Substitutions in an antibody Fv against the UPF0102 protein DRI71_00315

The site on DRI71_00315, a UPF0102 protein from Bacteroidota, posed a mixed chemical problem. Exposed hydrophobic side chains lay among acidic and basic ones, so a binder had to cover nonpolar surface without leaving buried charges unpaired. All structures and binding effects described here came from computation, not measurement.

Target sequence: MINRKRIGDRGEDNAVNFLLANGYEVLQRNFRFGRGEVDIIAQKSEILVFIEVKTRKNTNYGYPETFLSEPQQERIHLAAEEYVIQNKWQGNIRFDIISILWDADTSNFEHFEDAF

Starting Fv: VH: EVQLQESGPSLVKPSQTLSLTCSVTGDSIRVALWSWIRKFPGNKLEYMGYIDYLGDTFYHPSLKSRISITRDTSKNQYYLQLNSVTTEDTATYYCASDQLAVWGAGTTVTVSS VL: DIVLTQSPATLSVTPGDSVSLSCRASQSVGVDLHWYQQKSHESPRLLIKYIQSRHSGIPSRFSGSGSGTDFTLSINSVETEDFGMYFCQQSGDDPLTFGGGTKLEIK

Predicted starting complex, target first:
């Protein structure tokens, strides 16, 4: 496995551990194609999930769309399209956000399924 | 189905350049990352480097002064060039797809006088 | 470079036994630890990615566990087709590195 992201991003490592604990199979991290990029690609049941990880402050709690700008969403969609083509995926796909509080307490994870 | 096959000489003399070709079928090398790995006698594996979809490369620091990875997208092939080889470069050379999920059959290269 | 130390170097078992193979990293690799199988005269085969995620087509008797620096590949009820070399590989830091391998052989 090739990971183009350096050790030290504890938020993404914690998000991967959260996904694994909740029955996801993690397929790839830090997938990039052209302008496209996505933090985590995972699968649960027959759904392929493209996940962006965001660290947030408590005062920004609530709305998934406030975590990602439209250009960021577009970059994730571009990466997802290419991944689906490369892997000949025929099933359903989903775009999620995992929001993590700054103190890195794993009890402060929020997983927004189908967030964008 | 992605398949990879290495080709090139099985014997190279010290100080020469080792040149290998990886032929890829079932997918386009214009996407993802494409790697070279070698396995020394004694089962030690060493990751050598990759070429990505933009044509940019990464090389293992110990090889950086003598390694070159290039590609020809029209032939769907990518290449390894290792300069100034010694007997220490005797190994089985593999090409591998993105994620190191699919590997070629491997080609054994002996560096000997 | 991150050094991956696999133990034991050789593990002799009878088909039907359950076994565990160890991989220890010289520094934390987070969750970026993967396992490969290589049988004699074959190419390496990806088994497990990201500690515990089985690659497509890998039998459920293979499982992975661990965190940080200590990782385990478990094979529940070894089958005759499972004998061969097993390597761990880390992708947490450049350059990518492999462990020295564990040979699983028939007793």
């Amino acid at each position: 496995m090739i990971n183009r992201k350096r050790i030290g991003d504890r938020g993404e490592d914690n998000a991967v551990n959260f996904l694994l604990a909740n029955g996801y199979e993690v397929l790839q991290r830090n997938f990039r194609f052209g302008r496209g990029e996505v933090d985590i690609i995972a699968q649960k049941s027959e759904i392929l999930v493209f996940i962006e990880v965001k660290t947030r402050k408590n005062t920004n709690y609530g709305y998934p769309e406030t975590f990602l700008s439209e250009p960021q969403q577009e970059r994730i969609h571009l990466a997802a399209e290419e991944y689906v083509i490369q892997n000949k995926w025929q099933g359903n796909i989903r775009f999620d956000i995992i929001s993590i509080l700054w103190d890195a307490d794993t009890s402060n994870f929020e997983h927004f399924e189908d967030a964008f | 189905e992605v398949q990879l096959q290495e080709s090139g000489p099985s014997l190279v003399k010290p100080s020469q350049t080792l040149s290998l070709t990886c032929s890829v079928t079932g997918d386009s090398i214009r996407v993802a990352l494409w790697s070279w790995i070698r396995k020394f006698p004694g089962n030690k594996l060493e990751y050598m480097g990759y070429i990505d979809y933009l044509g940019d490369t990464f090389y293992h620091p110990s090889l950086k002064s003598r390694i070159s990875i290039t590609r020809d997208t029209s032939k769907n092939q990518y290449y390894l060039q290792l300069n100034s080889v010694t007997t220490e470069d005797t190994a089985t050379y593999y090409c591998a797809s993105d994620q190191l999920a699919v590997w070629g059959a491997g080609t054994t290269v002996t560096v000997s006088s | 470079d991150i050094v991956l130390t696999q133990s034991p170097a050789t593990l002799s078992v009878t088909p039907g036994d359950s076994v565990s193979l160890s991989c220890r990293a010289s520094q934390s690799v987070g969750v970026d630890l993967h396992w490969y199988q290589q049988k004699s005269h074959e190419s390496p085969r990806l088994l497990i990615k990201y500690i515990q995620s089985r690659h497509s087509g890998i039998p459920s008797r293979f499982s992975g566990s661990g965190s940080g620096t200590d990782f385990t590949l478990s094979i529940n009820s070894v089958e005759t087709e499972d004998f061969g070399m097993y390597f761990c590989q880390q992708s947490g830091d450049d350059p990518l590195t492999f462990g020295g391998g564990t040979k699983l052989e028939i007793k």

Binder residues carry the prefix H: (heavy chain) or L: (light chain), and target residues carry none. Numbering is sequential along each chain rather than by an antibody convention. Each design was made from, and compared with, the best one so far, called the parent.

(1) H:Y53E, in CDR-H2, was predicted to improve binding and was carried forward. The tyrosine had rested against R32, F33 and G34 and hydrogen-bonded to the G34 backbone. The glutamate stayed against F33 and formed a salt bridge with R4. A negative charge probably suited this arginine-rich patch better than a neutral ring.

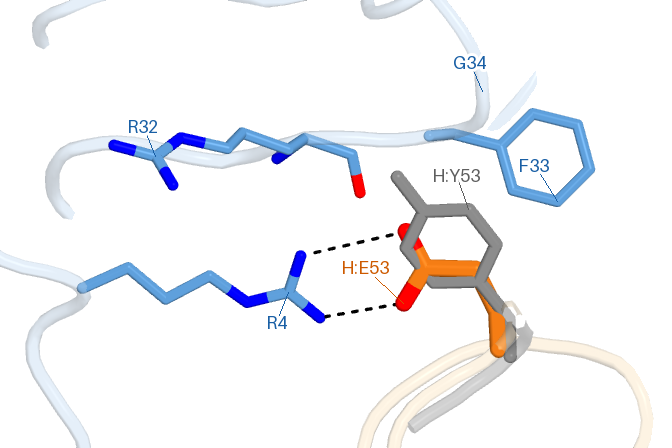
H:Y53E beside R4, R32, F33 and G34, with the old side chain in gray, the new one in orange and target residues in blue. Only one of the repeated predictions is pictured each time, with dashes for its possible hydrogen bonds; some don't hold up in repeat predictions, and the text doesn't count them.

(2) The combination of H:D52N, H:E53R, L:R54Y and L:L96Y was strongly disfavored by the calculation and was dropped. No reliable complex emerged, so its contacts were unknown. In the parent, H:E53 had paired with R4 and L:L96 had lain against I2. Removing acids and adding an arginine near R4 plausibly caused repulsion, but no single substitution could be blamed.

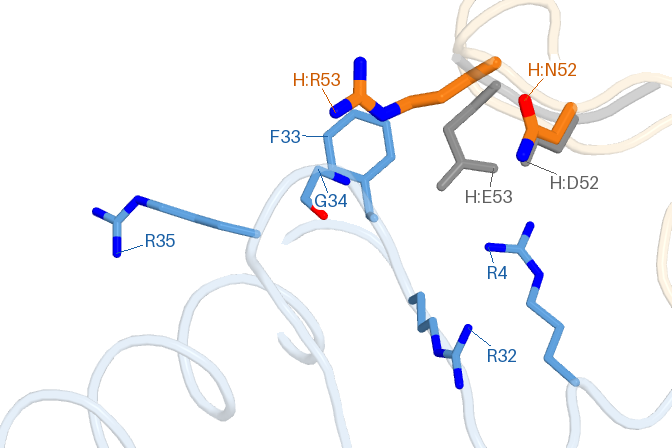
H:E53R and H:D52N laid onto the parent's pose, with R4, R32, F33, G34 and R35.

(3) L:D32L, in CDR-L1, was predicted to impair binding severely, and the parent stood. The aspartate had formed a salt bridge with R29 and a hydrogen bond to N3, although it lay near the like-charged D13. The leucine variant could not be placed with confidence. Those polar partnerships apparently outweighed any repulsion from D13.

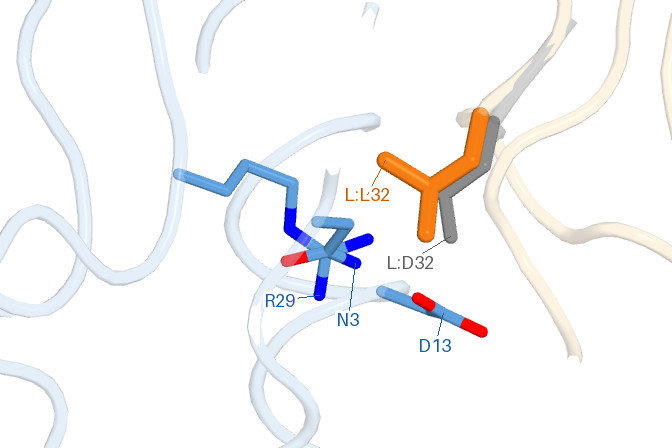
L:D32L superposed on the parent's pose, with N3, D13 and R29.

(4) L:R54N, in CDR-L2, was heavily disfavored and was not kept. The arginine had only grazed E25, yet the asparagine variant had no dependable binding geometry. The contacts did not explain so large an effect.

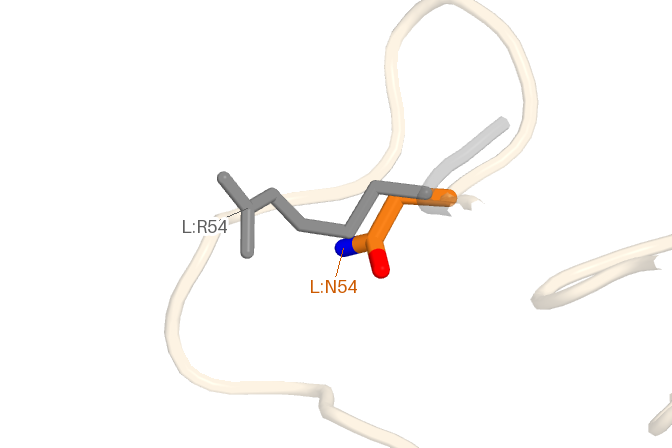
L:R54N, with no target residue close enough to be drawn.

(5) For L:Y50T, also in CDR-L2, the calculation predicted a large impairment of binding, and the tyrosine stayed. It had covered M1 and the strand from V26 to R29, with a hydrogen bond to the R29 backbone. The variant's position on the target was uncertain. Threonine was probably too short to span that surface.

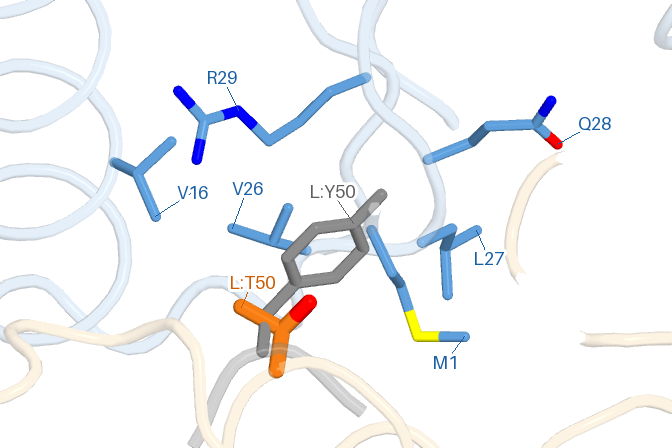
L:Y50T with M1, V16 and the strand from V26 to R29.

(6) Together, H:V31L, H:L100Q, L:S53K and L:S91E were predicted to impair binding greatly and were discarded. In the parent, H:V31 had touched F33, H:L100 had met I2, and L:S53 had lain against E25 while hydrogen-bonding to the V26 backbone. No trustworthy pose resulted. Added polarity near I2 or crowding at the strand might have contributed, but the effects were inseparable.

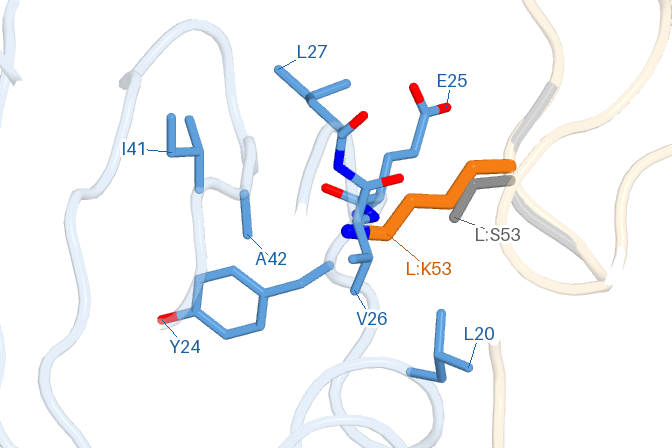
L:S53K laid onto the parent's pose, with nearby residues including L20, Y24, E25, V26 and L27.

(7) The design carrying H:V31P, H:D98R, L:H34F and L:S53N was disfavored by the calculation and set aside. H:D98 had hardly reached Q28, whereas H:R98 contacted F31 and hydrogen-bonded to the backbones of I2 and R32. The other substituted positions kept their partners. Elsewhere, gains included a salt bridge from H:R30 to E82, while L:K49 lost L27. These mostly richer contacts did not account for the outcome.

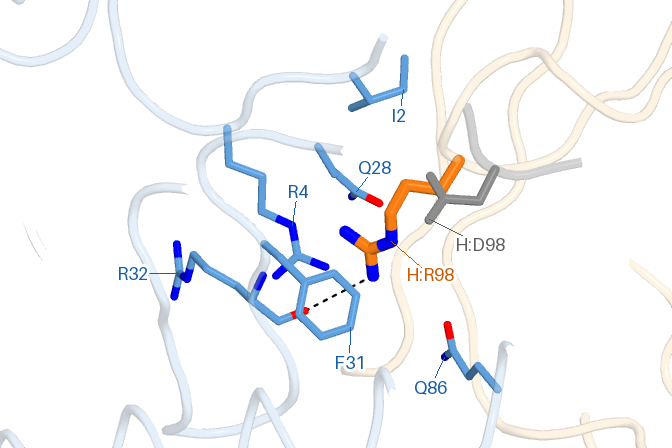
H:D98R with I2, R4, Q28, F31, R32 and Q86.

(8) Pairing H:A32P in CDR-H1 with H:D98V in CDR-H3 was favored by the calculation and gave the new parent. The alanine had only brushed R4 and Q86, but the proline settled against F33 as H:V31 left it. The valine made no lasting target contact. Salt bridges appeared from H:D27 to K88 and from H:R30 to E82, and H:R30 also met I85, while L:D32 lost its hydrogen bond to N3. Proline may have stiffened CDR-H1 in a useful shape, although neither substitution was tested alone.

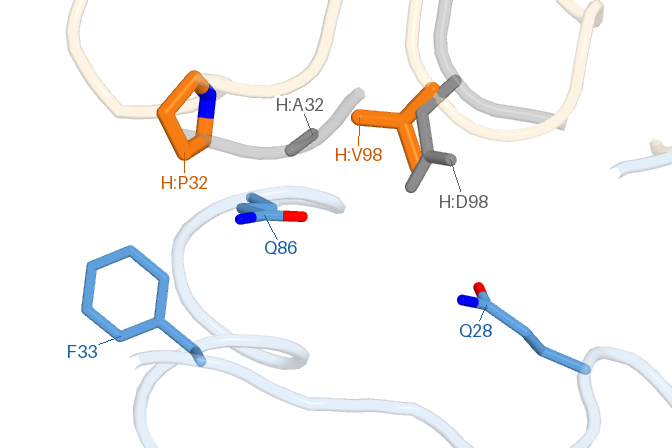
H:A32P and H:D98V with Q28, F33 and Q86.

(9) H:E53K with L:L96E was predicted to impair binding sharply, leaving the parent in place. The lysine retained F33 but lost the glutamate's links to R4 and the G34 backbone. In CDR-L3, L:E96 gave up the leucine's contact with I2 and scarcely reached M1. The pose shifted, breaking the salt bridges from H:D52 to R4 and from H:D27 to K88. A cation beside arginines and an acid beside isoleucine were both plausible causes.

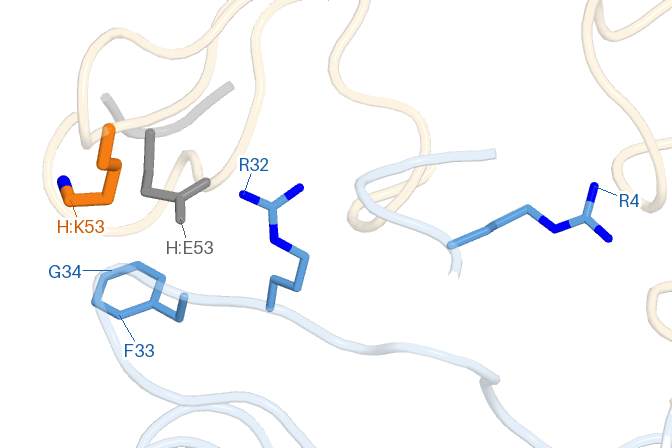
H:E53K with R4, R32, F33 and G34.

(10) H:V98N combined with the framework substitution L:K49N was disfavored and was not adopted. The lysine had lain along M1 and L27; the asparagine kept M1 but exchanged packing against L27 for a hydrogen bond to its backbone. H:N98 made marginal contact with N87, and H:R30 lost I85. Reduced nonpolar contact may have mattered, but each substitution's share was unresolved.

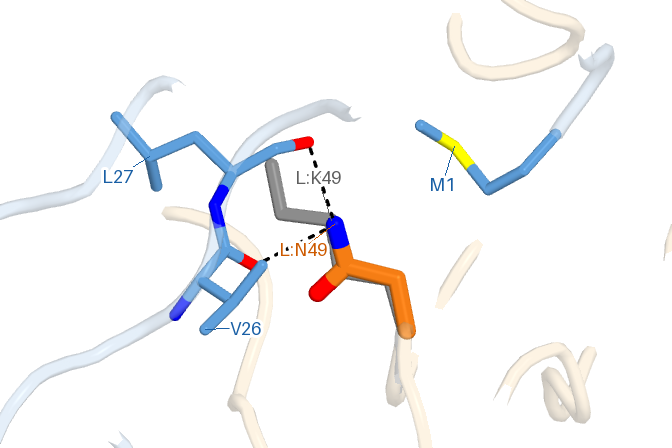
L:K49N with M1, V26 and L27.

(11) H:E53D left predicted binding essentially unchanged, so glutamate was retained. The shorter acid preserved the F33 contact and the hydrogen bond to the G34 backbone but no longer bridged to R4. This suggested that negative charge near the basic patch mattered more than that particular ion pair.

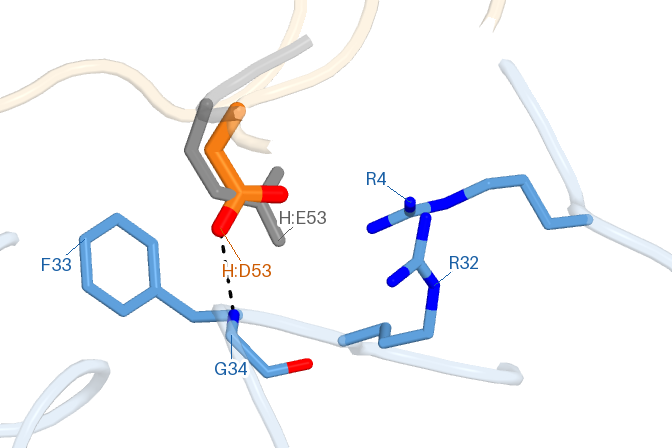
H:E53D with R4, R32, F33 and G34.

(12) H:L100R, in CDR-H3, was strongly disfavored by the calculation and was rejected. The leucine had sat against I2, whereas the arginine lay on Q86 and hydrogen-bonded to its backbone. H:Y50 also lost I2, and H:R30 lost E82 and I85, although H:Q99 gained F31. The new contacts apparently could not offset the disturbance around I2 and CDR-H1.

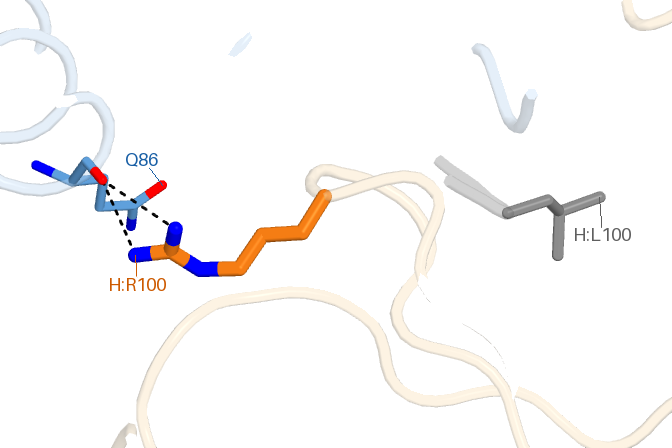
H:L100R beside Q86, with the parent laid onto the new pose.

(13) The set of H:W34Y, H:V98D, H:A101T and L:D94Y was predicted to improve binding and became the parent. In CDR-L3, L:D94 had lacked a persistent partner, but L:Y94 lay against N3 and R6 and hydrogen-bonded to the N3 backbone. H:Y34 and H:T101, like their predecessors, made no stable target contact, and the restored H:D98 only skimmed I2. H:R30 gained contact with Q86. L:Y94 offered the most visible explanation, though its contribution was not isolated.

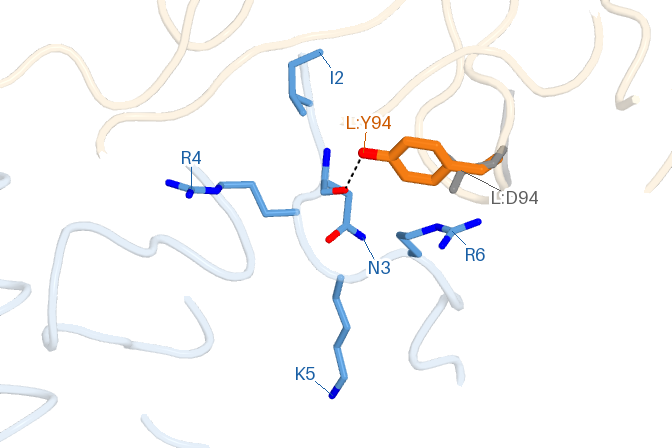
L:D94Y with I2, N3, R4, K5 and R6.

(14) H:F58Y, in CDR-H2, was neither favored nor disfavored to any clear degree, and the parent was kept. The phenylalanine had leaned on R6, while the tyrosine had no consistent partner. That contact therefore seemed to contribute little.

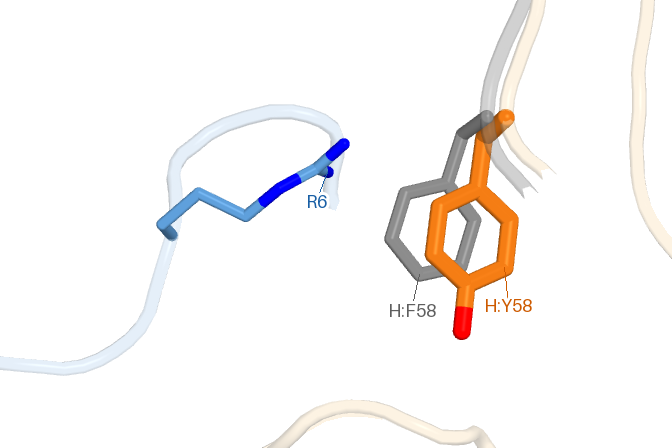
H:F58Y with R6.

(15) With H:V31G, H:D52P, L:V31F and L:K49T, binding was predicted to be much impaired, and none was carried forward. H:D52 had paired with R4 and R32, L:V31 had fitted against D13 and V16, and L:K49 had covered M1 and L27. The new complex could not be modelled reliably. Lost charge pairing, crowding at the target helix and altered loop shape were all possible causes.

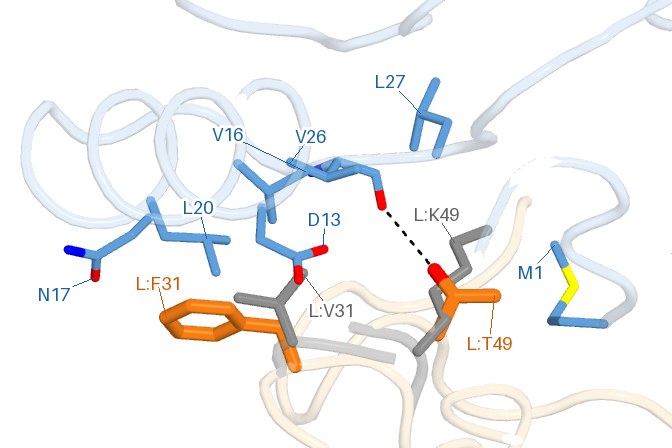
L:V31F and L:K49T with M1, D13, V16, N17, L20, V26 and L27.

(16) H:D27E, in CDR-H1, made no appreciable difference to predicted binding and was not retained. Either acid formed the salt bridge with K88, which suggested tolerance of side-chain length there. Contacts from H:R30 to Q86 and from H:L33 to I2 lapsed without evident net cost.

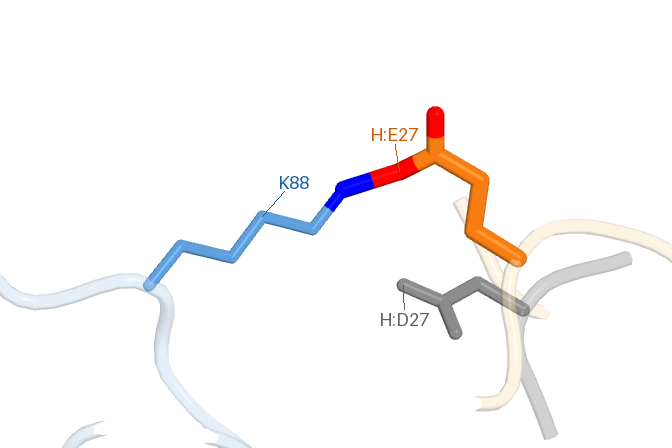
H:D27E with K88.

(17) H:D52N alone was predicted to impair binding severely, so the aspartate remained. It had formed salt bridges with R4 and R32, whereas the asparagine held no steady contact. H:P32 lost Q86, H:L33 lost R4 and H:Y47 lost I2, while H:Q99 gained a hydrogen bond to Q28. Because the amide and the acid are nearly the same size, the missing charge was the likely cause.

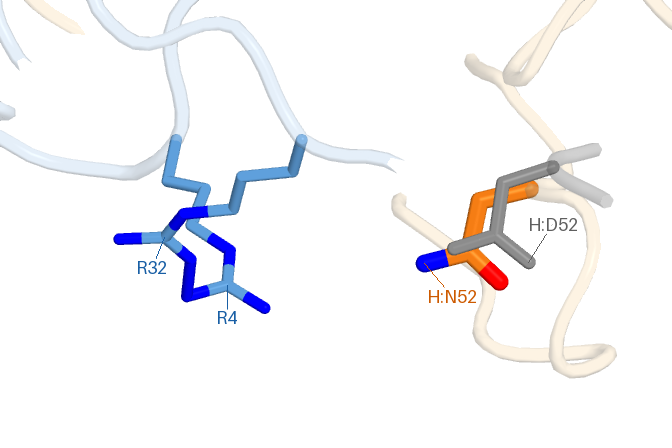
H:D52N with R4 and R32.

(18) H:L33E, in CDR-H1, was disfavored by the calculation and was not kept. The leucine had contacted I2 and R4; the glutamate touched M1 instead and formed no salt bridge with R4. H:R30 lost I85, H:P32 lost Q86 and L:L46 lost M1. Despite the neighboring arginine, this position appeared better served by a nonpolar side chain.

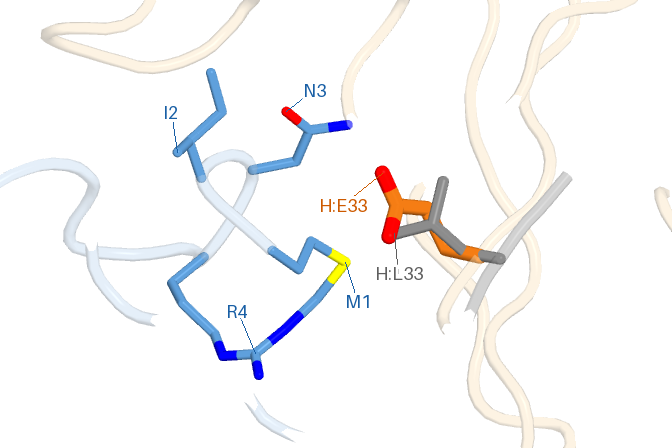
H:L33E with M1, I2, N3 and R4.

Design 13 was the best overall. It was predicted to bind far better than the starting Fv, with a confidently modelled interface. It carried H:A32P, H:W34Y, H:Y53E, H:A101T and L:D94Y, with H:D98 back to its starting identity.

Final Fv: VH: EVQLQESGPSLVKPSQTLSLTCSVTGDSIRVPLYSWIRKFPGNKLEYMGYIDELGDTFYHPSLKSRISITRDTSKNQYYLQLNSVTTEDTATYYCASDQLTVWGAGTTVTVSS VL: DIVLTQSPATLSVTPGDSVSLSCRASQSVGVDLHWYQQKSHESPRLLIKYIQSRHSGIPSRFSGSGSGTDFTLSINSVETEDFGMYFCQQSGDYPLTFGGGTKLEIK

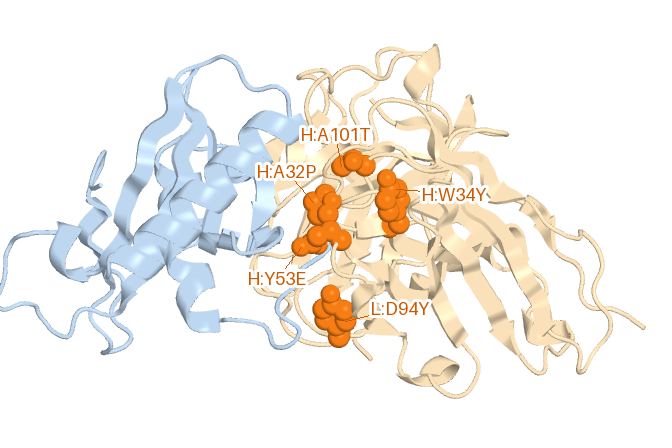
The whole final complex, with the target in pale blue, the binder in pale orange and side chains that differ from the start as orange spheres.

Overall, the predictions favored a largely nonpolar enclosure for the target's N-terminus. H:L33, H:L100 and L:L96, together with H:Y47 and H:Y50, surrounded I2, while L:H34, L:L46, L:K49 and L:Y50 lined M1. The large aromatic ring of L:Y50 also covered the strand from V26 to R29. Proline at H:32, against F33 and Q86, and tyrosine at L:94, against N3 and R6, belonged to favored designs, though only alongside other substitutions.

Around this core, the predictions favored acids facing the target's arginines: H:D52 toward R4 and R32, glutamate or aspartate at H:53, and L:D32 toward R10 and R29. Either acid at H:27 paired with K88, and H:R30 paired with E82. Arginine was preferred to asparagine at L:54 for unclear reasons. The calculation disfavored neutralizing H:D52 or L:D32, shortening L:Y50 to threonine, and replacing the leucines around I2 with charged residues, as well as both combinations that put a cation at H:53. Additional contacts alone did not ensure better predicted binding.